A phenylalanine in a helix near the C-terminus stands out in this site on the DUF306 domain-containing protein from Sulfurovum. The starting nanobody surrounds it with framework and loop residues, while also reaching a neighboring sheet and an arginine-bearing loop. Nothing here rests on measurement: structures and binding effects alike are predictions.

Target sequence: MISKKLLFISLTSTLLFGSAGSVSLSSLDGSWILRTMDGHKVSSARAILDFNSKHKKIDGYDGCNRIEGKLNLHTNDMYSSKLKTYRYECLNSTKRFVSARLHQAIGEGFTIQKGKMKDEEGIVLKSKNHTLFFKKLGKSSITDFLK

Starting nanobody: EVQLVESGGGLVQPGGSLRLSCAASGRIYFIAAMAWYRQAPGKGRELVAGIFSGGLTGYADSVKGRFTISRDNAKNTLYLQMNSLRPEDTAVYYCAALVYTPYPDGDDEVELTQYWGQGTLVTVSS

Modelled complex:
């Protein structure tokens, strides 16, 4: 009696890649907050990536540093960037862990697909050595600011 | 706390140019957007131009083609290049920023906090 409902609930916690439908660079525009990295919950680092498809830029906050770079497009919808950093305070080991691995993932090359974690829609950034899930930060308050 | 300081205002003749600057300082995690607003005497504050962190820009119809907003992310400095100035551009110009900050209760989320500068006066008069 209980098992069938619990099985459906457990499926919602699985990280799901959407169909292999195109994730265009323009669909990434805006800010995204890092939730998990390589199976670890790292939300406390509060790392943010921001994409600009028109100018082919990536910038953000890696938990320790302000970051920015040019997005390079490669074959097979792979992107990379050699991030420039501007030093901020780095207060704890989780932030240092996130900073180091985010730089590696973005530098070594990555693909992006739509994904879902629990009840959160987002994107999965996947590199050779890392898998990162980001949640979209809301646009409505930013849009209201610019009205 | 984030602080915004404008500079570059002044008196200019119609058809002239000015460049406004706004330096952001303090404890900044990530600036999501910055903008220039203005308030003419007897009128409400209106958006002039805005820029997202990734470089997307927007302009009020009254300034399109004459004003250019830009940002130096390394210096957290916002600029407004104002060309072909008109008497109706006379106003106090304010810098504003929308900044991600930690939630007060220390959970894993961030919130957007709005900051304002004190303004710089631009007068366009012959």
């Amino acid at each position: 009696m209980i098992s069938k409902k619990l099985l459906f609930i457990s499926l919602t916690s699985t990280l799901l890649f959407g169909s292999a439908g195109s994730v265009s660079l323009s669909s990434l525009d805006g800010s995204w907050i890092l939730r998990t990295m390589d199976g670890h919950k790292v939300s406390s680092a509060r790392a943010i990536l921001d994409f600009n498809s028109k100018h082919k830029k990536i910038d953000g906050y890696d938990g320790c540093n302000r970051i920015e770079g040019k997005l390079n497009l490669h074959t097979n919808d792979m992107y990379s960037s050699k991030l420039k950093t501007y030093r901020y305070e780095c207060l704890n080991s989780t932030k240092r862990f996130v900073s180091a691995r985010l730089h590696q993932a973005i530098g070594e090359g990555f693909t992006i697909q739509k994904g879902k974690m629990k009840d959160e829609e987002g994107i999965v950034l996947k590199s050779k050595n890392h898998t990162l899930f980001f949640k979209k930060l809301g646009k409505s308050s930013i849009t209201d600011f610019l009205k | 706390e984030v602080q915004l300081v404008e500079s570059g205002g002044g008196l200019v003749q119609p058809g002239g140019s000015l460049r406004l600057s706004c330096a952001a300082s303090g404890r900044i995690y990530f600036i999501a957007a910055m903008a220039w607003y203005r308030q003419a005497p007897g009128k409400g504050r209106e958006l002039v131009a805005g820029i997202f962190s990734g470089g997307l820009t927007g302009y009020a119809d009254s300034v399109k083609g004459r004003f250019t907003i830009s940002r130096d992310n390394a210096k957290n400095t916002l600029y407004l290049q104002m060309n072909s100035l008109r008497p109706e551009d006379t106003a106090v110009y304010y810098c504003a920023a929308l900044v991600y900050t930690p939630y007060p209760d220390g959970d894993d989320e961030v919130e957007l906090t709005q900051y304002w500068g004190q303004g710089t006066l631009v007068t366009v008069s012959s």

Numbering is sequential along each chain and follows no antibody scheme. Target residues are labelled as such, and all others belong to the nanobody. Each mutant is built on and compared with the incumbent, the best design so far.

Mutant 1 is L56->D + G106->D. In CDR2, L56 only grazes target N52, as G106 in CDR3 does target R46. The pair is expected to enhance affinity greatly and is carried forward. D56 hydrogen-bonds to target N52 and H55, while backbone hydrogen bonds link D106 to target R46 and D108 to target R35. Better pairing with these polar patches probably helps, though neither swap is tested alone.

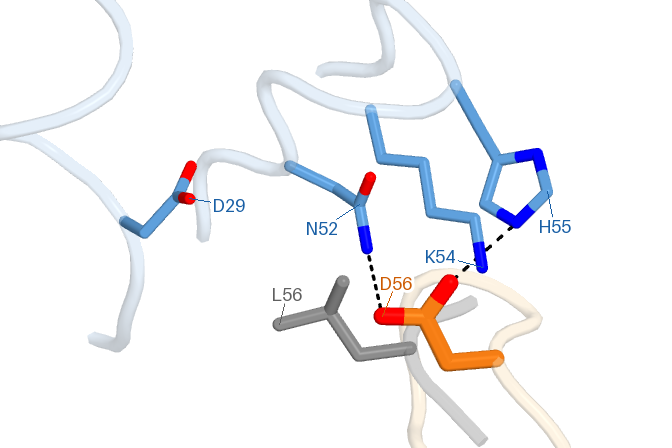
L56->D beside target N52, K54 and H55, with the old side chain gray, the new one orange and target residues blue. Each close-up shows one of several predicted models, with close polar atoms joined by dashes; the text follows the consensus of the predictions, so the two can differ.

Mutant 2, A35->V + Y100->L, alters a CDR1 alanine against target F145 and a CDR3 tyrosine lying across target S31, I48 and L137. A large reduction in affinity is expected, and the incumbent stays. The complex cannot be modelled reliably. Crowding by valine and loss of the broad tyrosine ring are both plausible causes.

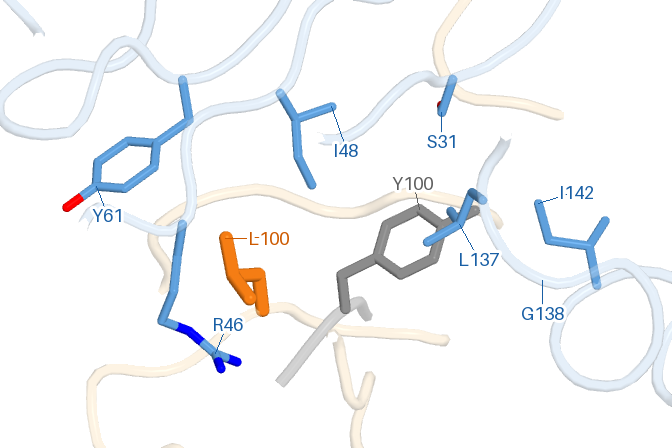
Y100->L with target S31, I48 and L137 among its neighbors.

Mutant 3, A33->K, replaces another CDR1 alanine touching target F145. It is expected to reduce affinity sharply and is dropped. No dependable binding geometry emerges, but a long, charged side chain likely fits poorly where a methyl group meets an aromatic ring.

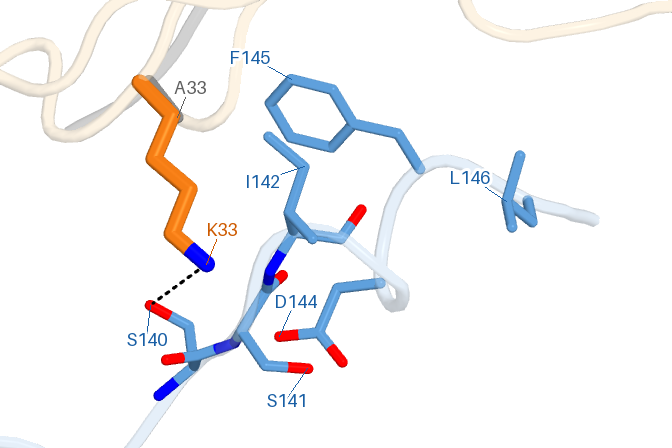
A33->K near target I142, D144, F145 and L146.

In mutant 4, F30->A removes a CDR1 ring that rests on the sheet at target I48, D50, D59 and G60. Expected affinity is greatly reduced, so F30 stays. The nanobody's placement becomes uncertain. Glycine leaves a strand's surface open for a ring to cover, and alanine is probably too small to do so.

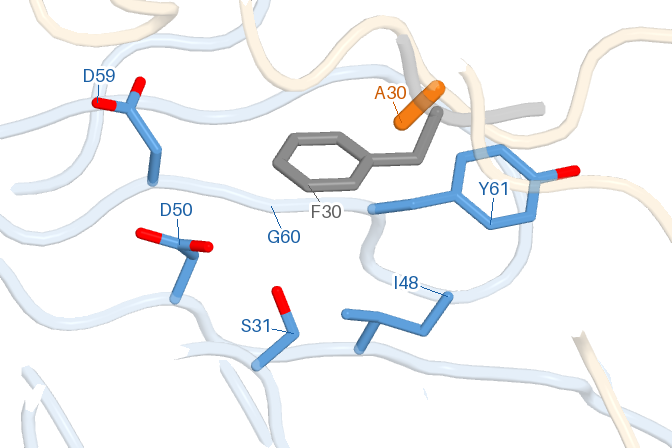
F30->A over target I48, D50, D59 and G60.

Mutant 5, Y103->S, changes a CDR3 tyrosine with no consistent target contact. The swap is expected to enhance affinity and joins the incumbent. S103 makes a backbone hydrogen bond with target R46, D108 bonds to the backbone of target S44, and V110 reaches target I48. Shedding the ring may let the loop settle closer.

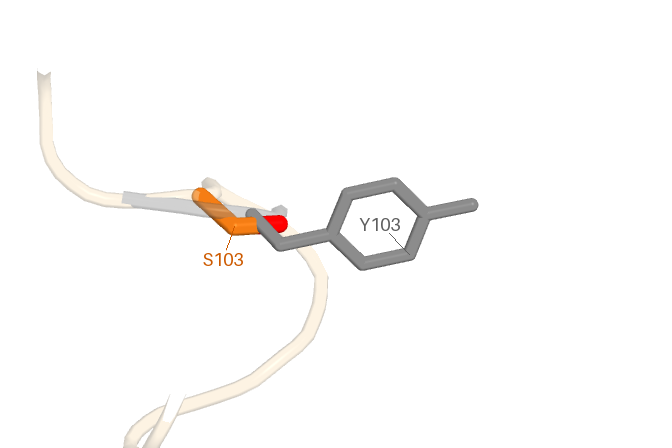
Y103->S, with no target residue near enough to draw.

Mutant 6, A32->Y, enlarges a CDR1 residue touching target I142. Affinity is expected to stay about level, and alanine is retained. Tyrosine meets the same isoleucine, but the backbone hydrogen bond from I28 to target Y88 and the contact of L112 with target I142 disappear, perhaps offsetting any benefit of the added surface.

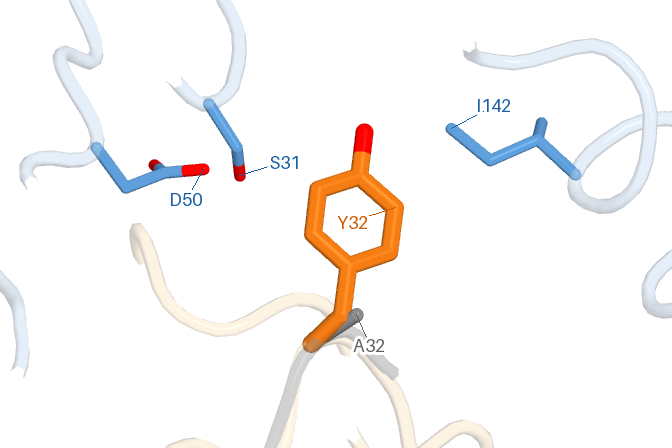
A32->Y with target S31, D50 and I142.

Mutant 7 is Y100->T, a single swap of the tyrosine spanning target S31, I48 and L137. It is expected to reduce affinity greatly and is set aside. Threonine keeps only target I48. Although L112 gains target S141, hydrogen bonds are lost from I28, D106 and D108 to target Y88, R46 and S44, respectively. The ring seems both to cover a nonpolar patch and to brace CDR3, which would also fit mutant 2.

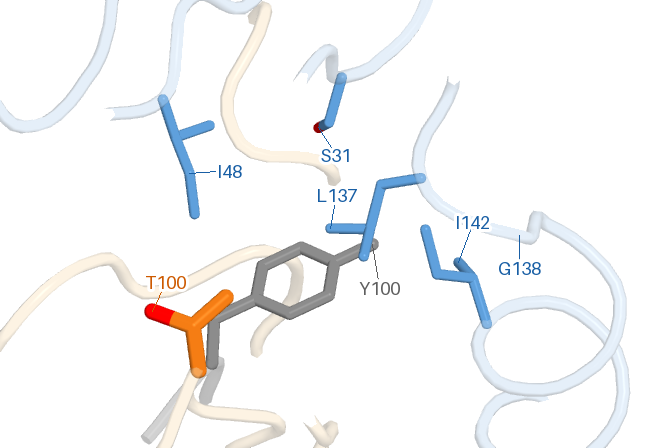
Y100->T facing target S31, I48 and L137.

Mutant 8, G50->L, adds a side chain where CDR2 just brushes target L146. Little change in affinity is expected, and the incumbent stands. L50 now lies against that leucine, but framework L47 loses its contact with it. Other changes, including a salt bridge gained between D56 and target K54 and a contact lost between A32 and target I142, also suggest an even trade.

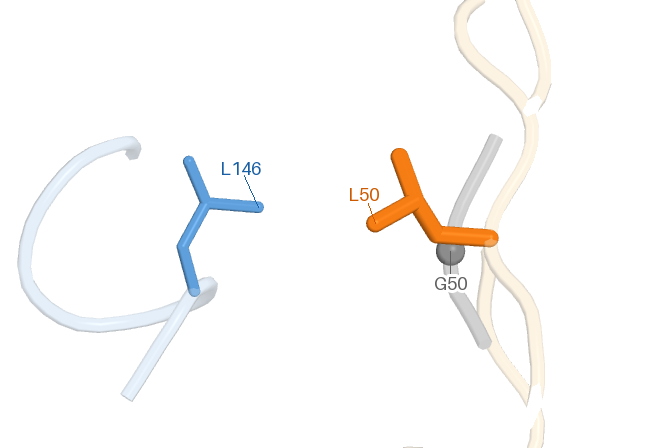
G50->L next to target L146.

In mutant 9, A97->M lengthens a CDR3 residue at the fringe of target F145. Expected affinity is essentially unchanged, so the swap is not kept. Methionine makes equally marginal contact, suggesting that this position offers little access to the ring.

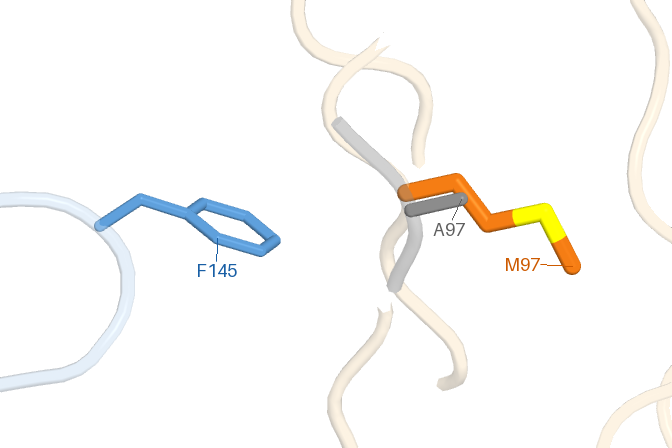
A97->M and target F145.

Mutant 10, L112->M + Q114->F, changes CDR3 residues that contact target I142 and F145, respectively. Together the swaps are expected to reduce affinity, and both are discarded. M112 shifts to target K139 and S140, F114 takes over target I142, and L47 loses target L146. The fit around the helix may be looser, though either swap could be responsible.

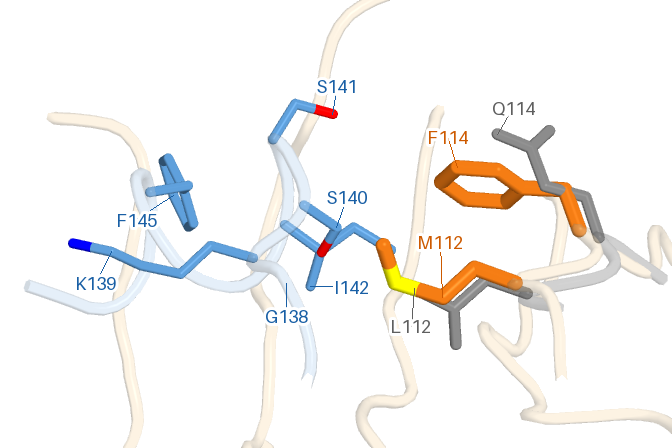
L112->M + Q114->F along target K139, S140, I142 and F145.

Mutant 11 combines D56->Q + V110->E. D56 hydrogen-bonds to target N52 and H55, while V110 in CDR3 sits among target I33, R46, I48 and L137. The expected result is a steep reduction in affinity, leaving the incumbent in place. No trustworthy pose is available. Placing a carboxylate in a mostly hydrophobic hollow is the likelier cost, even beside an arginine, but the pairing leaves this unproven.

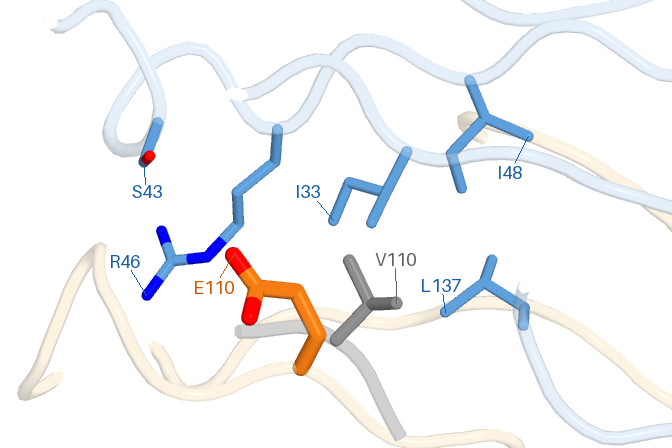
V110->E laid onto the incumbent's pose, amid target I33, R46, I48 and L137.

Mutant 12, F30->N, puts an amide in place of the ring over target I48, D50, D59 and G60. This is expected to reduce affinity severely and is not adopted. N30 touches target Y61 instead, and D106 loses its backbone bond to target R46. A hydrogen bond from Y100 to target S31 and a salt bridge from E109 to target K135 apparently cannot compensate. Like alanine, asparagine probably lacks the broad nonpolar face that suits this sheet.

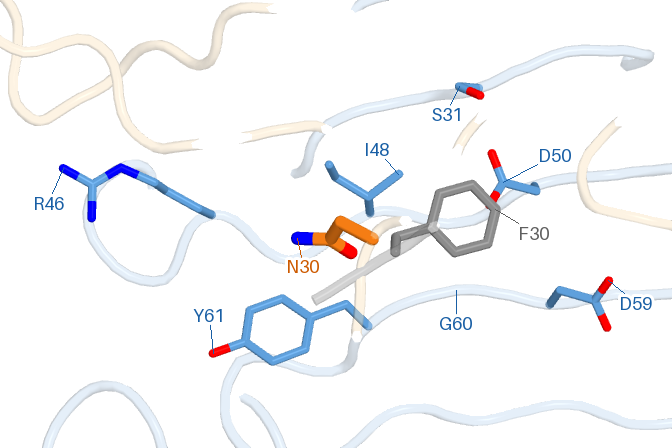
F30->N with target I48, D50, D59, G60 and Y61.

Mutant 13, Y29->I, exchanges a CDR1 tyrosine that leans on target Y61. Enhanced affinity is expected, and this becomes the incumbent. Isoleucine keeps target Y61 and adds target R46, although I28 loses its hydrogen bond to target Y88, and framework N73 and N76 lose theirs to target R66. A compact, branched side chain may fit better between the target's tyrosine and arginine.

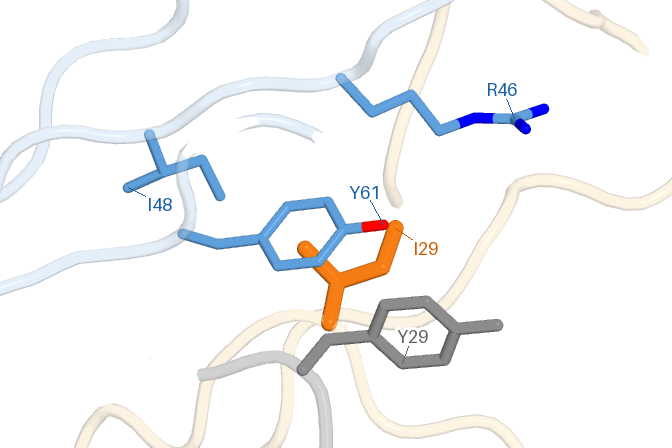
Y29->I beside target R46, I48 and Y61.

In mutant 14, P102->A replaces a CDR3 proline against target R46. Affinity is expected to hold steady, and proline remains. Alanine preserves the contact while S103 loses its backbone bond to that arginine, so neither the proline ring nor that bond appears essential.

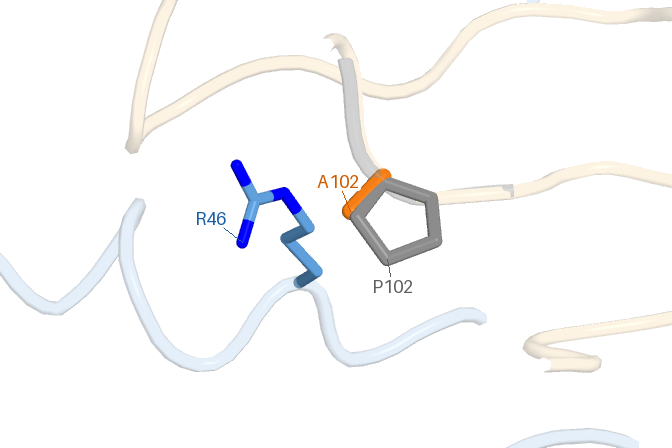
P102->A alongside target R46.

Mutant 15, S103->Q, changes the serine that has a backbone bond to target R46. No appreciable shift in affinity is expected, and serine is kept. Glutamine only skims the arginine, suggesting that the earlier gain here owes more to removing tyrosine than to adding serine.

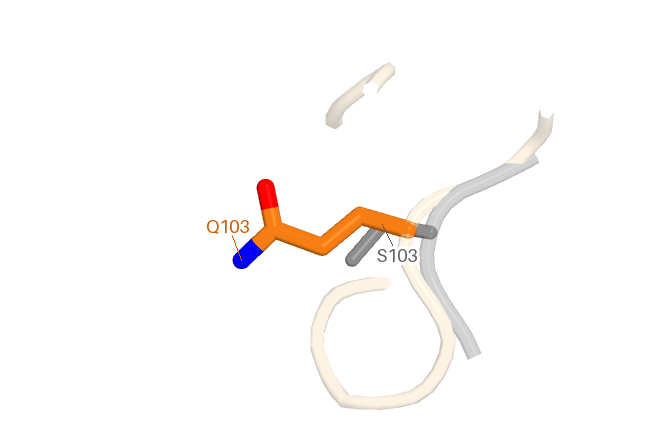
S103->Q, without any target residue within drawing range.

Mutant 16, A96->L, enlarges a residue at the base of CDR3 that touches target F145. With expected affinity about the same, the incumbent continues. Leucine retains the ring, F52 gains contact with it, and I29 reaches target I48. However, Y37 and Q114 lose their links to target F145, and S103 its bond to target R46, so the bulk seems merely to redistribute contacts.

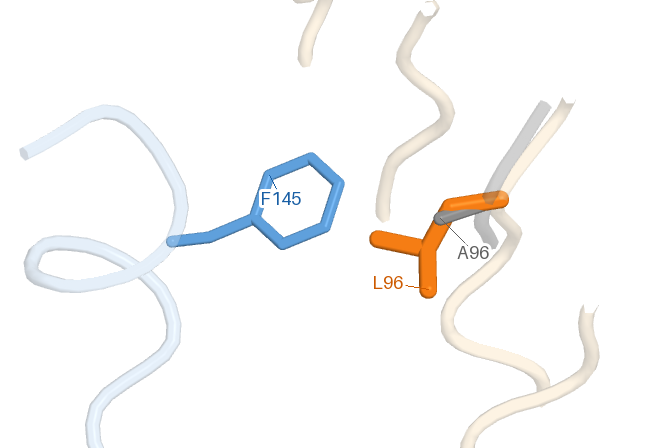
A96->L against target F145.

Mutant 17 is D56->S + S103->A, changing the hydrogen-bond partner of target N52 and H55 and a backbone partner of target R46. The pair is expected to leave affinity much as it is and is not carried forward. Both positions keep only faint contact. The D56 bonds thus look dispensable here, hinting, without a direct test, that G106->D matters in mutant 1.

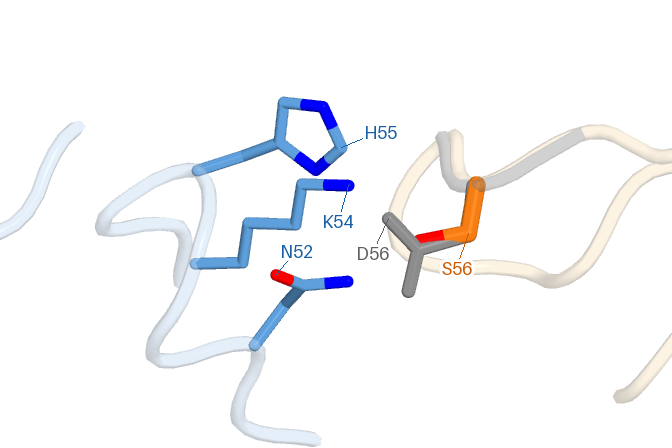
D56->S near target N52, K54 and H55.

The best design overall is mutant 13, which carries Y29->I + L56->D + Y103->S + G106->D. Its interface is confidently modelled, and its expected affinity is greatly enhanced over the start.

Final nanobody: EVQLVESGGGLVQPGGSLRLSCAASGRIIFIAAMAWYRQAPGKGRELVAGIFSGGDTGYADSVKGRFTISRDNAKNTLYLQMNSLRPEDTAVYYCAALVYTPSPDDDDEVELTQYWGQGTLVTVSS

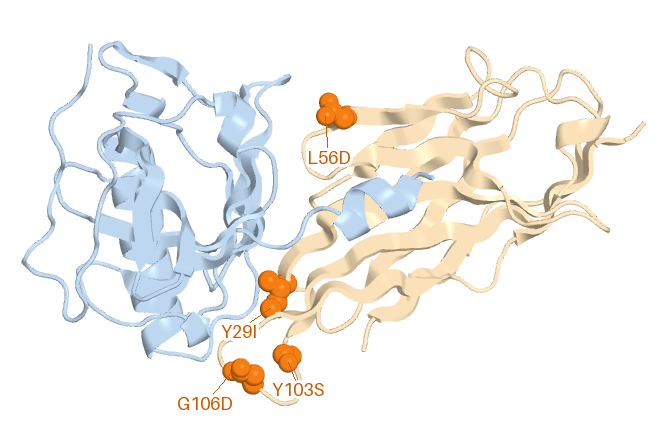
The whole final complex, with the target pale blue, the nanobody pale orange and side chains that differ from the start as orange spheres.

Against this target, the predictions favor aromatic rings at nanobody positions 30 and 100, with phenylalanine over target I48 and G60 and tyrosine over target I48 and L137. Branched hydrophobic residues suit the flanks: isoleucine at 29 and, less certainly, valine at 110. Around target I142, F145 and L146, the favored lining keeps alanine at 33 and probably 35, together with Y37, L47, F52, L98, L112 and Q114. Extra bulk at 32, 50, 96 or 97 brings no predicted gain.

The favored CDR3 also has an acidic stretch from 106 to 109, making backbone hydrogen bonds with target R46 and salt bridges with target R35 and K41. Position 103 accepts serine, glutamine or alanine in preference to tyrosine, and a small polar residue serves at 56. The predictions argue against shrinking either aromatic anchor, putting lysine at 33 or, probably, burying a charge at 110.